The surface this nanobody covers is made of a short strand, the loop that follows it and one face of a helix, with hydrophobic side chains lying among charged and polar ones. It belongs to a ribosomal protein/NADH dehydrogenase domain-containing protein from flowering plants (Mesangiospermae). All structures and binding outcomes here are computed, and none has been tested by experiment.

Target sequence: MFLLQLLNLLRFLYIQRPERVRVEMAWRGNLSRNLKELRVLFCQTSPASAQTREFVQKNYKDLKTLNPRFPILIRECSGVEPQLWARYDMGMEKSVYLEGLTEPQITKMLEELVKGGVAAKA

Starting nanobody: QVQLQESGGGLVQAGGSLRLSCAASGSSVSEAFMTWYRQAPGKQREWVATMDDEGTINYASSVEGRFTLSRDNAKNTVYLQMNSLKPEDTAVYYCNLLRYLQRYWGQGTQVTVSS

Backbone model:
């Protein structure tokens, strides 16, 4: 009885989430629609990659849960500059160097990659 | 077309100061991420400082406390004030504009710090 009432309350609260919150999360569910692959490159230990490591720690699980069959490749290489790579249709790719960006700014770059789906400049 | 023009480089003795400028056309510096990189001969490019589109600034640890990034929106220009210069700061300094996932580079300006 109590557990069923709690589950119904949790379902009701979820349905009543503010529309702004639902809009802000919408792009995270659309990786597989807009991209063919996402790669995140960084150094496991360097200070230059620290914000990119935080980005992966904060976001990987939710992105994978929302896109369970979408390839999200985490590439840890000694000495590599932190980078975000998106592959689109027809083998087109786009990348952005992440050094100097904070975790929220890296998240913004991912959002732009997902929303764009625009051919990368050669 | 976005174009960037760096200026202000030169020869200076250790402990001296220089101010680099990056004048942009074709995009607003206030709506972009503005970054300085540097590259010494035989070395990989090194990030120096970034100002985001909200005015938040981050510095590489090697320059923090000595370099100051600033912006003049009316002139569509960013500045890198470099104080307490060291010989290891010798490099070509590049301005970079990032907007809409496109990076634009200037041609660079040489900074040489003699001991």
């Amino acid at each position: 009885m109590f557990l069923l009432q709690l589950l119904n309350l949790l379902r009701f609260l979820y349905i009543q989430r503010p529309e702004r919150v639902r809009v802000e999360m919408a792009w995270r569910g659309n990786l597989s629609r807009n991209l063919k692959e996402l790669r995140v490159l960084f150094c496991q230990t360097s200070p230059a990659s620290a914000q990119t490591r935080e980005f992966v720690q904060k976001n990987y699980k939710d992105l994978k849960t929302l896109n369970p069959r979408f390839p999200i490749l985490i590439r840890e290489c000694s000495g590599v500059e932190p980078q975000l790579w998106a592959r689109y249709d027809m083998g087109m790719e786009k990348s952005v160097y992440l050094e100097g960006l904070t975790e929220p700014q890296i998240t913004k770059m991912l959002e732009e990659l997902v929303k764009g789906g625009v051919a990368a400049k050669a | 077309q976005v174009q960037l023009q760096e200026s202000g480089g030169g020869l200076v003795q250790a402990g001296g100061s220089l101010r680099l400028s990056c004048a942009a056309s074709g995009s607003s510096v206030s709506e972009a991420f503005m970054t300085w990189y540097r590259q010494a001969p035989g070395k990989q490019r090194e990030w120096v400082a970034t100002m985001d589109d909200e005015g938040t600034i981050n510095y590489a640890s090697s320059v923090e406390g000595r370099f100051t990034l600033s912006r003049d929106n009316a002139k569509n220009t960013v500045y890198l004030q470099m104080n307490s210069l060291k010989p290891e700061d010798t490099a070509v300094y590049y301005c970079n504009l990032l907007r809409y996932l496109q990076r634009y580079w200037g041609q660079g300006t040489q900074v040489t710090v003699s001991s």

Numbering runs sequentially along each chain, without an antibody scheme. In the starting model, the binder's F33 in CDR1 rests on target L101, Q105 and M109. In CDR2, D52 hydrogen-bonds to target Q105 and D53 forms a salt bridge with target K108. In CDR3, L98 lies against target V96, R103 hydrogen-bonds to the backbone of target Y97, and the binder's own L101 meets target K94, E112 and L113. From the framework, R45 pairs with target E81 and W47 covers target E99 and G100.

Every replacement is made in the binder. Each variant is built from and compared with the reference, the best design so far, which is initially the starting nanobody.

D52E with Y104E is predicted to weaken binding. In the reference, D52 bonds to target Q105, while Y104 in CDR3 has no lasting contact. The variant cannot be placed reliably on the target. A longer acid at 52 may overshoot its partner, but the new charge at 104 could also be responsible.

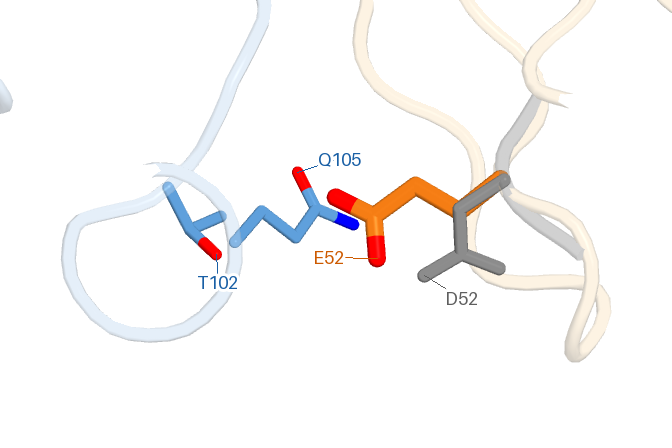
D52E near target T102 and Q105, with the variant laid onto the reference pose; in close-ups the old side chain is gray, the new one orange and target residues blue. Throughout, dashed lines are the polar contacts of just the one model drawn; a bond that most other predictions lack is treated as absent in the text.

The computed verdict on D53L is reduced binding. Leucine is close to aspartate in size but cannot form the salt bridge to target K108, and the binding position becomes uncertain. This suggests that the charge at 53 helps anchor CDR2 to the helix. The starting design remains the reference.

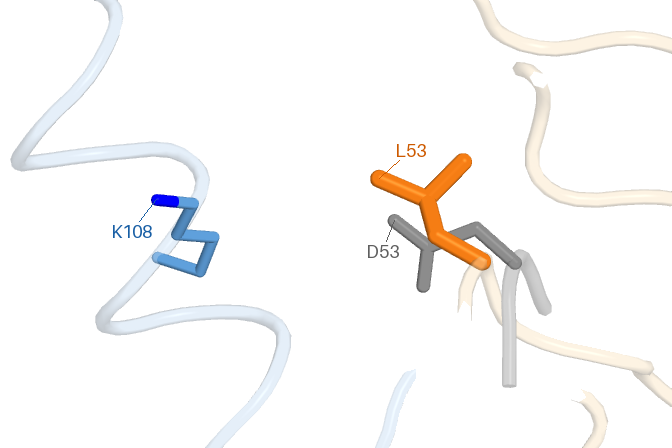
D53L beside target K108.

Under D52T and R103V, the modelled interface becomes weaker. The replaced residues bond to target Q105 and the Y97 backbone, and no dependable pose emerges without them. Threonine and valine are short and branched, so either may fail to reach the old partner.

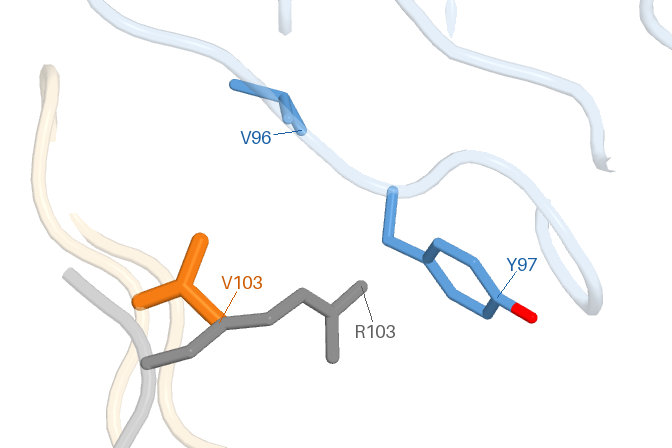
R103V beside target V96 and Y97.

Q102Y weakens predicted binding. Q102, in CDR3, has no consistent contact with the target, yet tyrosine here leaves the docking unresolved. The contacts do not explain this result.

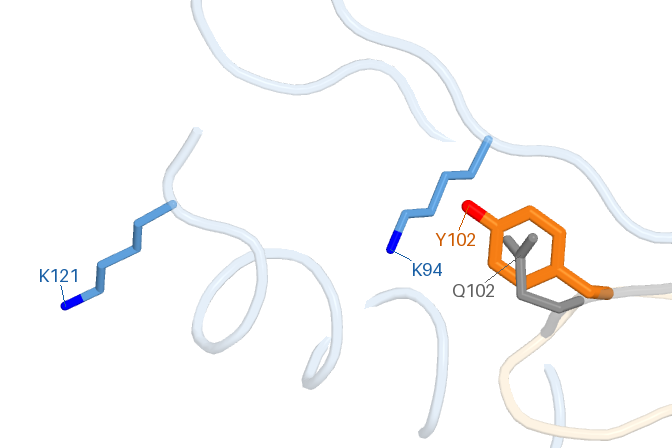
Q102Y with target K94 and K121.

For D52I with D53T, the predicted verdict is reduced binding. Both CDR2 carboxylates go, one the partner of target Q105 and the other of K108, and the model finds no convincing placement. Isoleucine's side chain cannot hydrogen-bond and threonine has no charge, so both losses plausibly count.

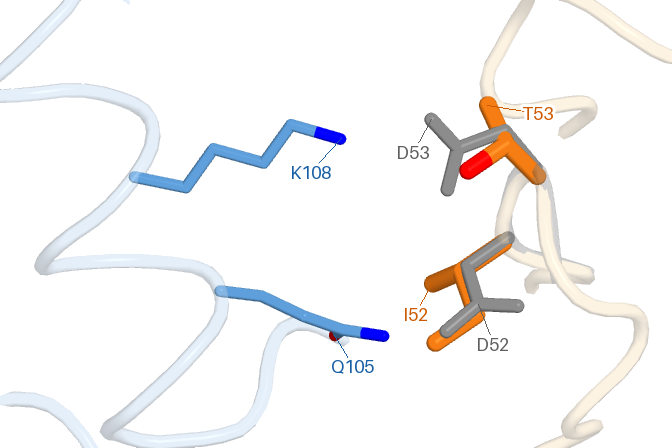
D52I and D53T near target Q105 and K108, with the variant laid onto the reference pose.

With N58Y and L98M, the interface is expected to become weaker. N58 in CDR2 only grazes target T102, and L98 sits against V96. The variant's position is ill defined, leaving open whether the bulky tyrosine or the more flexible methionine is the problem.

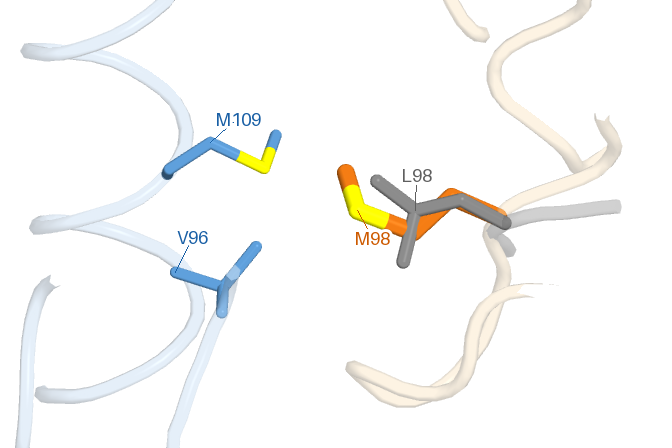
L98M with target V96 and M109.

R103Y greatly improves predicted binding. Tyrosine keeps the hydrogen bond that arginine makes to the backbone of target Y97 and adds packing against V96. An aromatic ring probably suits this strand because it covers nonpolar surface with less flexibility than arginine. As the only replacement, it earns the credit, and this variant becomes the reference.

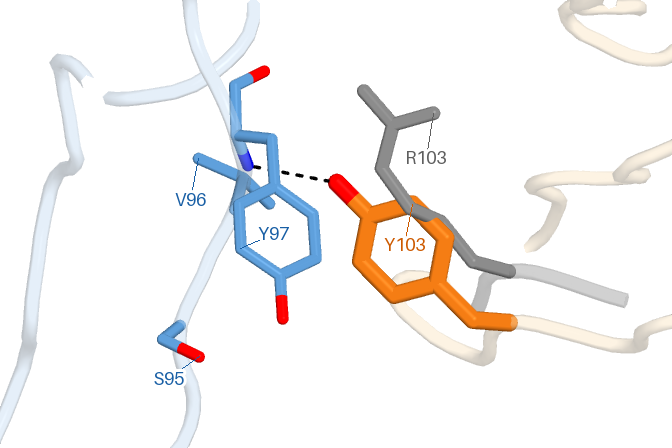
R103Y against target S95, V96 and Y97.

The computed verdict on E54D is reduced binding. This CDR2 residue only brushes target K108, whether it is glutamate or the shorter aspartate. The charge is the same too, so the contacts offer no clear cause. The reference keeps E54.

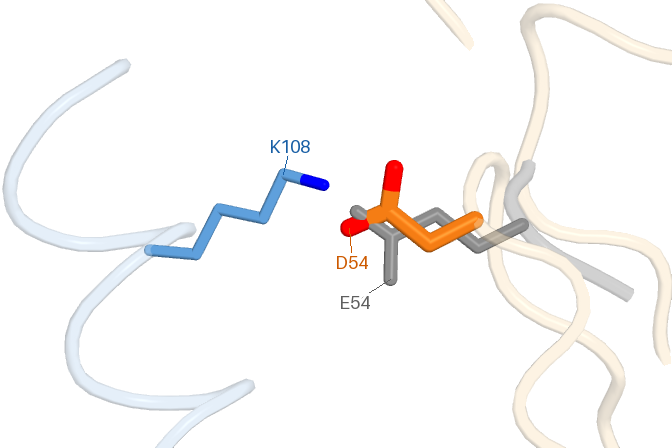
E54D near target K108.

Under F33W and L101F, the modelled interface becomes stronger. In the current reference, F33 lies on target L101 and M109; tryptophan keeps these and extends to Q105 and K108. Phenylalanine at binder position 101 retains the leucine's contacts with target K94, E112 and L113 and also reaches V96. Nearby, binder E54 gains a salt bridge to K108. Larger rings appear to cover the helix and strand more fully, though their contributions cannot be separated. Both replacements enter the reference.

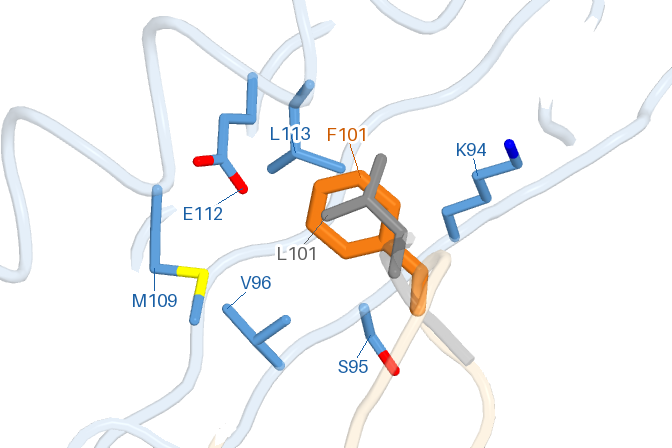
L101F among target K94, S95, V96, M109, E112 and L113.

N58L with Y103R is predicted to weaken binding sharply. In this reference N58 hydrogen-bonds to target Q105, which leucine cannot do, and Y103 rests on target V96 and Y97. The variant has no trustworthy pose. Undoing the tyrosine replacement could explain much of the drop, so the cost of leucine remains unclear.

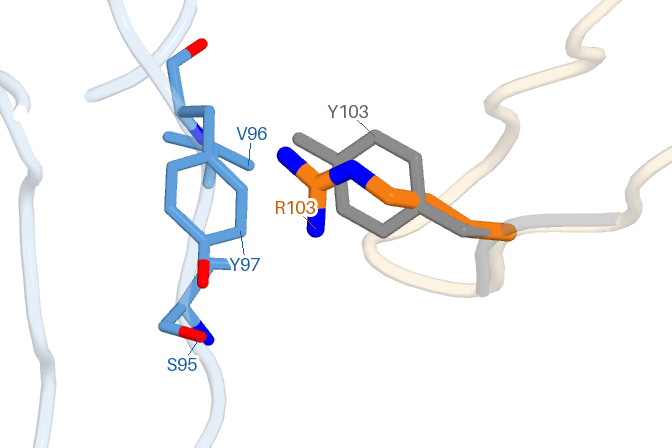
Y103R near target S95, V96 and Y97, with the variant laid onto the reference pose.

The predicted verdict on D52N is greatly reduced binding. Asparagine has almost the shape of aspartate and could in principle still bond to target Q105, yet the complex no longer settles into a clear arrangement. The site may need the negative charge or a pair of acceptor oxygens. Since the variant containing glutamate also fares worse, reach may matter as well.

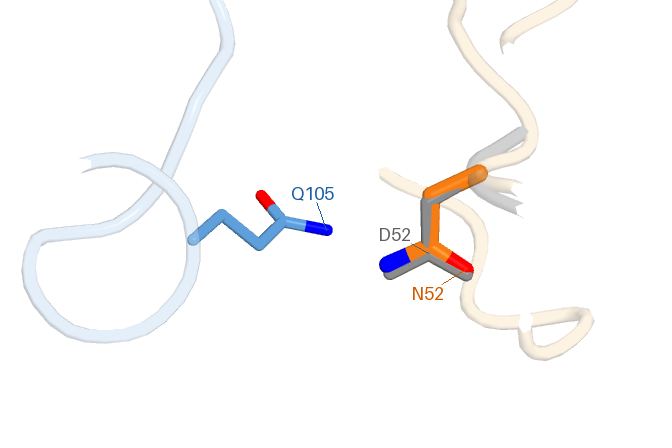
D52N near target Q105, with the variant laid onto the reference pose.

Under T56R and N58S, the computed interface becomes much weaker. T56 in CDR2 makes only glancing contact with target Q105, whereas arginine brings a positive charge close to target K108. Serine at 58 bonds to the backbone of target G100 in place of asparagine's bond to Q105. Charge repulsion and the lost link to the helix are both reasonable explanations.

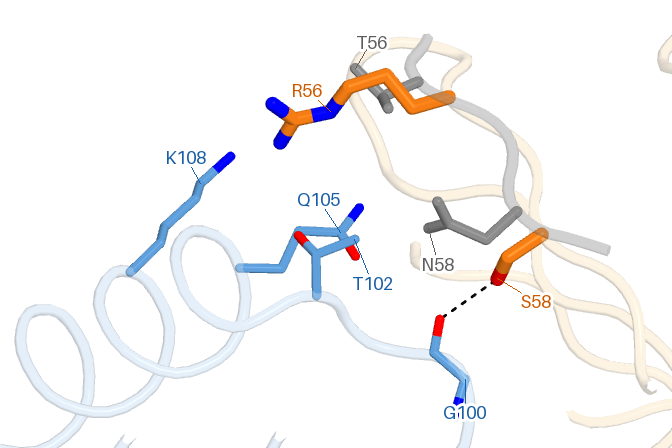
N58S and T56R with target G100, T102, Q105 and K108.

F101L with Y103R greatly weakens predicted binding. Both CDR3 positions return to their starting residues, removing the rings that cover target K94, V96, Y97, E112 and L113. The variant cannot be docked with any certainty, which suggests that W33 is not enough to make up for them.

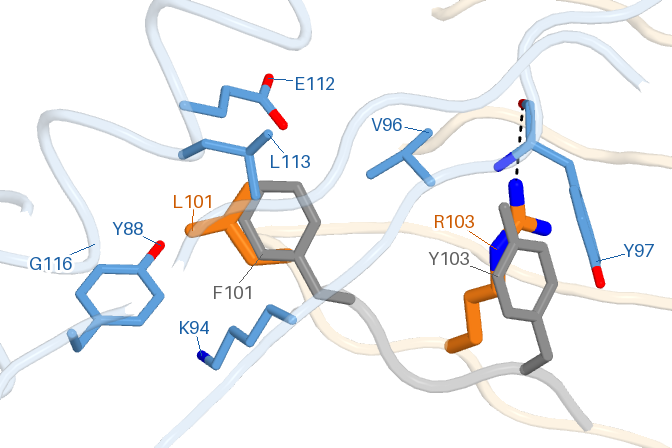
F101L and Y103R among target Y88, K94, V96, Y97, E112, L113 and G116.

For W33Y with Y103R, the modelled verdict is much reduced binding. Tyrosine at 33 still lies on target L101, Q105 and M109 but no longer on K108. Arginine at 103 keeps the packing and backbone bond with target Y97 but gives up V96. The whole binder shifts: its T50 gains a bond to the target G100 backbone, N58 loses Q105, and F101 trades K94 for M109. Reduced aromatic coverage may let the nanobody slide, although neither replacement can be blamed separately.

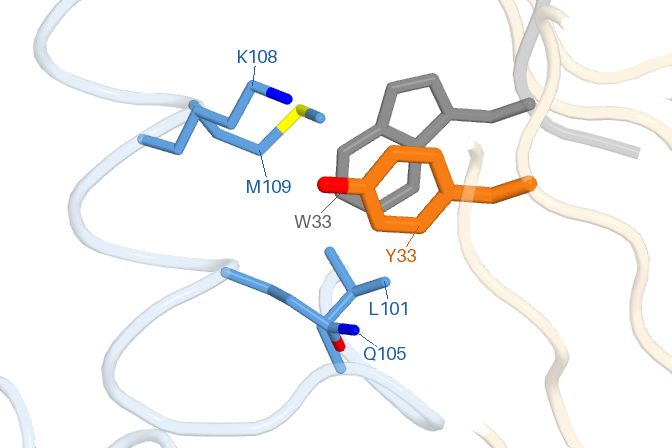
W33Y against target L101, Q105, K108 and M109.

With D52S and Y103R, the interface is expected to become far weaker. The carboxylate that bonds to target Q105 gives way to a short hydroxyl side chain, and the ring on V96 and Y97 is removed. No reliable pose results, in keeping with the other changes at both positions.

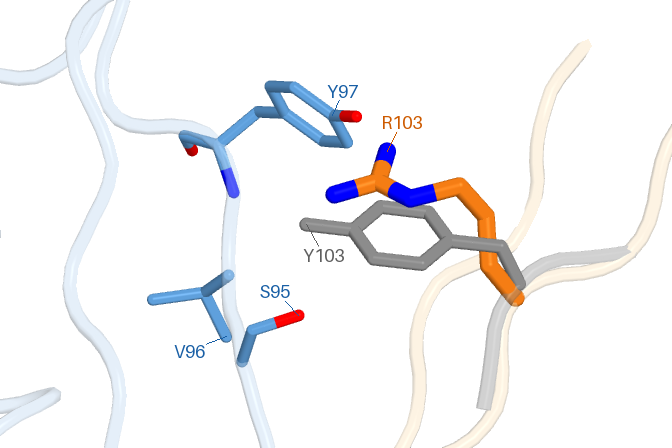
Y103R beside target S95, V96 and Y97, with the variant laid onto the reference pose.

N58A weakens predicted binding by a large margin. Alanine lacks the amide that bonds to target Q105, and the binder's placement becomes doubtful. Because this replacement stands alone, it shows that N58 matters in this reference, probably through that hydrogen bond, despite its marginal contact in the starting model.

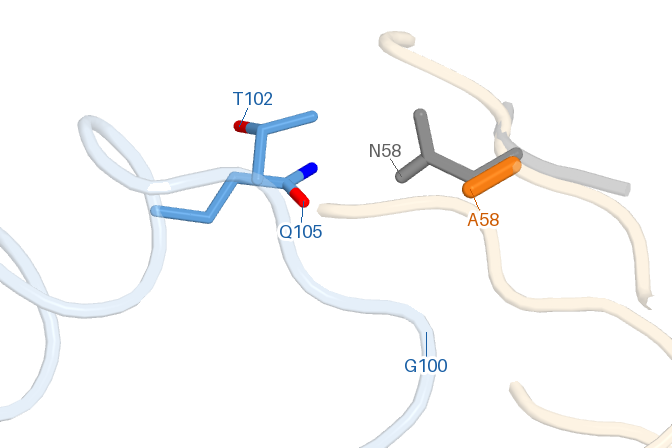
N58A with target G100, T102 and Q105.

The computed verdict on T50V with E54D is improved binding. T50 in CDR2 has no persistent target contact in the reference. Valine, similar in shape but with a methyl in place of the hydroxyl, packs against target L101. D54 maintains the salt bridge to K108, and binder N58 adds a hydrogen bond to the target G100 backbone. The new hydrophobic contact is a plausible source of the gain, since E54D alone is unfavorable in an earlier reference. That background differs, however, and T50V is never tested alone. Both replacements are kept.

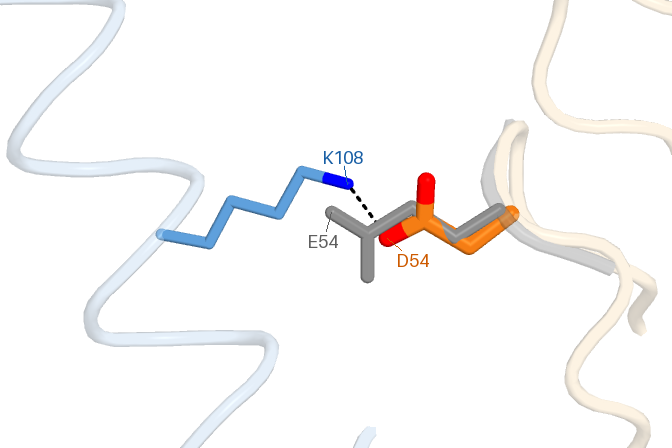
E54D beside target K108.

This last variant is the best overall. It carries F33W, T50V, E54D, L101F and R103Y, has a confidently modelled interface, and is predicted to bind far better than the starting nanobody.

Final nanobody: QVQLQESGGGLVQAGGSLRLSCAASGSSVSEAWMTWYRQAPGKQREWVAVMDDDGTINYASSVEGRFTLSRDNAKNTVYLQMNSLKPEDTAVYYCNLLRYFQYYWGQGTQVTVSS

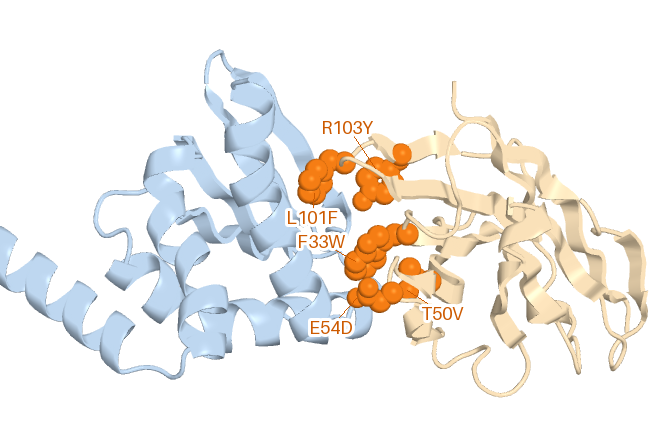
The final complex, with the target pale blue, the binder pale orange and the side chains that differ from the start as orange spheres.

Against this target, the predictions favor aromatic coverage of the strand and helix. The clearest case is tyrosine at binder position 103, which covers target V96 and Y97 while bonding to the backbone. Tryptophan at 33, over target L101, Q105, K108 and M109, and phenylalanine at 101, against K94, E112 and L113, are supported as a pair. Framework W47 covers the target loop throughout the change from starting to final model, and a small hydrophobic residue at 50 fits beside target L101.

In CDR2, the predictions favor specific polar partners: aspartate at 52 and asparagine at 58 for target Q105, and acids at 53 and 54 for K108, although D53 also lies near the like charge of target E112. They argue against even conservative changes at 52, stripping the polar group from 53 or 58, placing tyrosine at 102, returning to arginine at 103 and, more tentatively, bringing positive charge near target K108.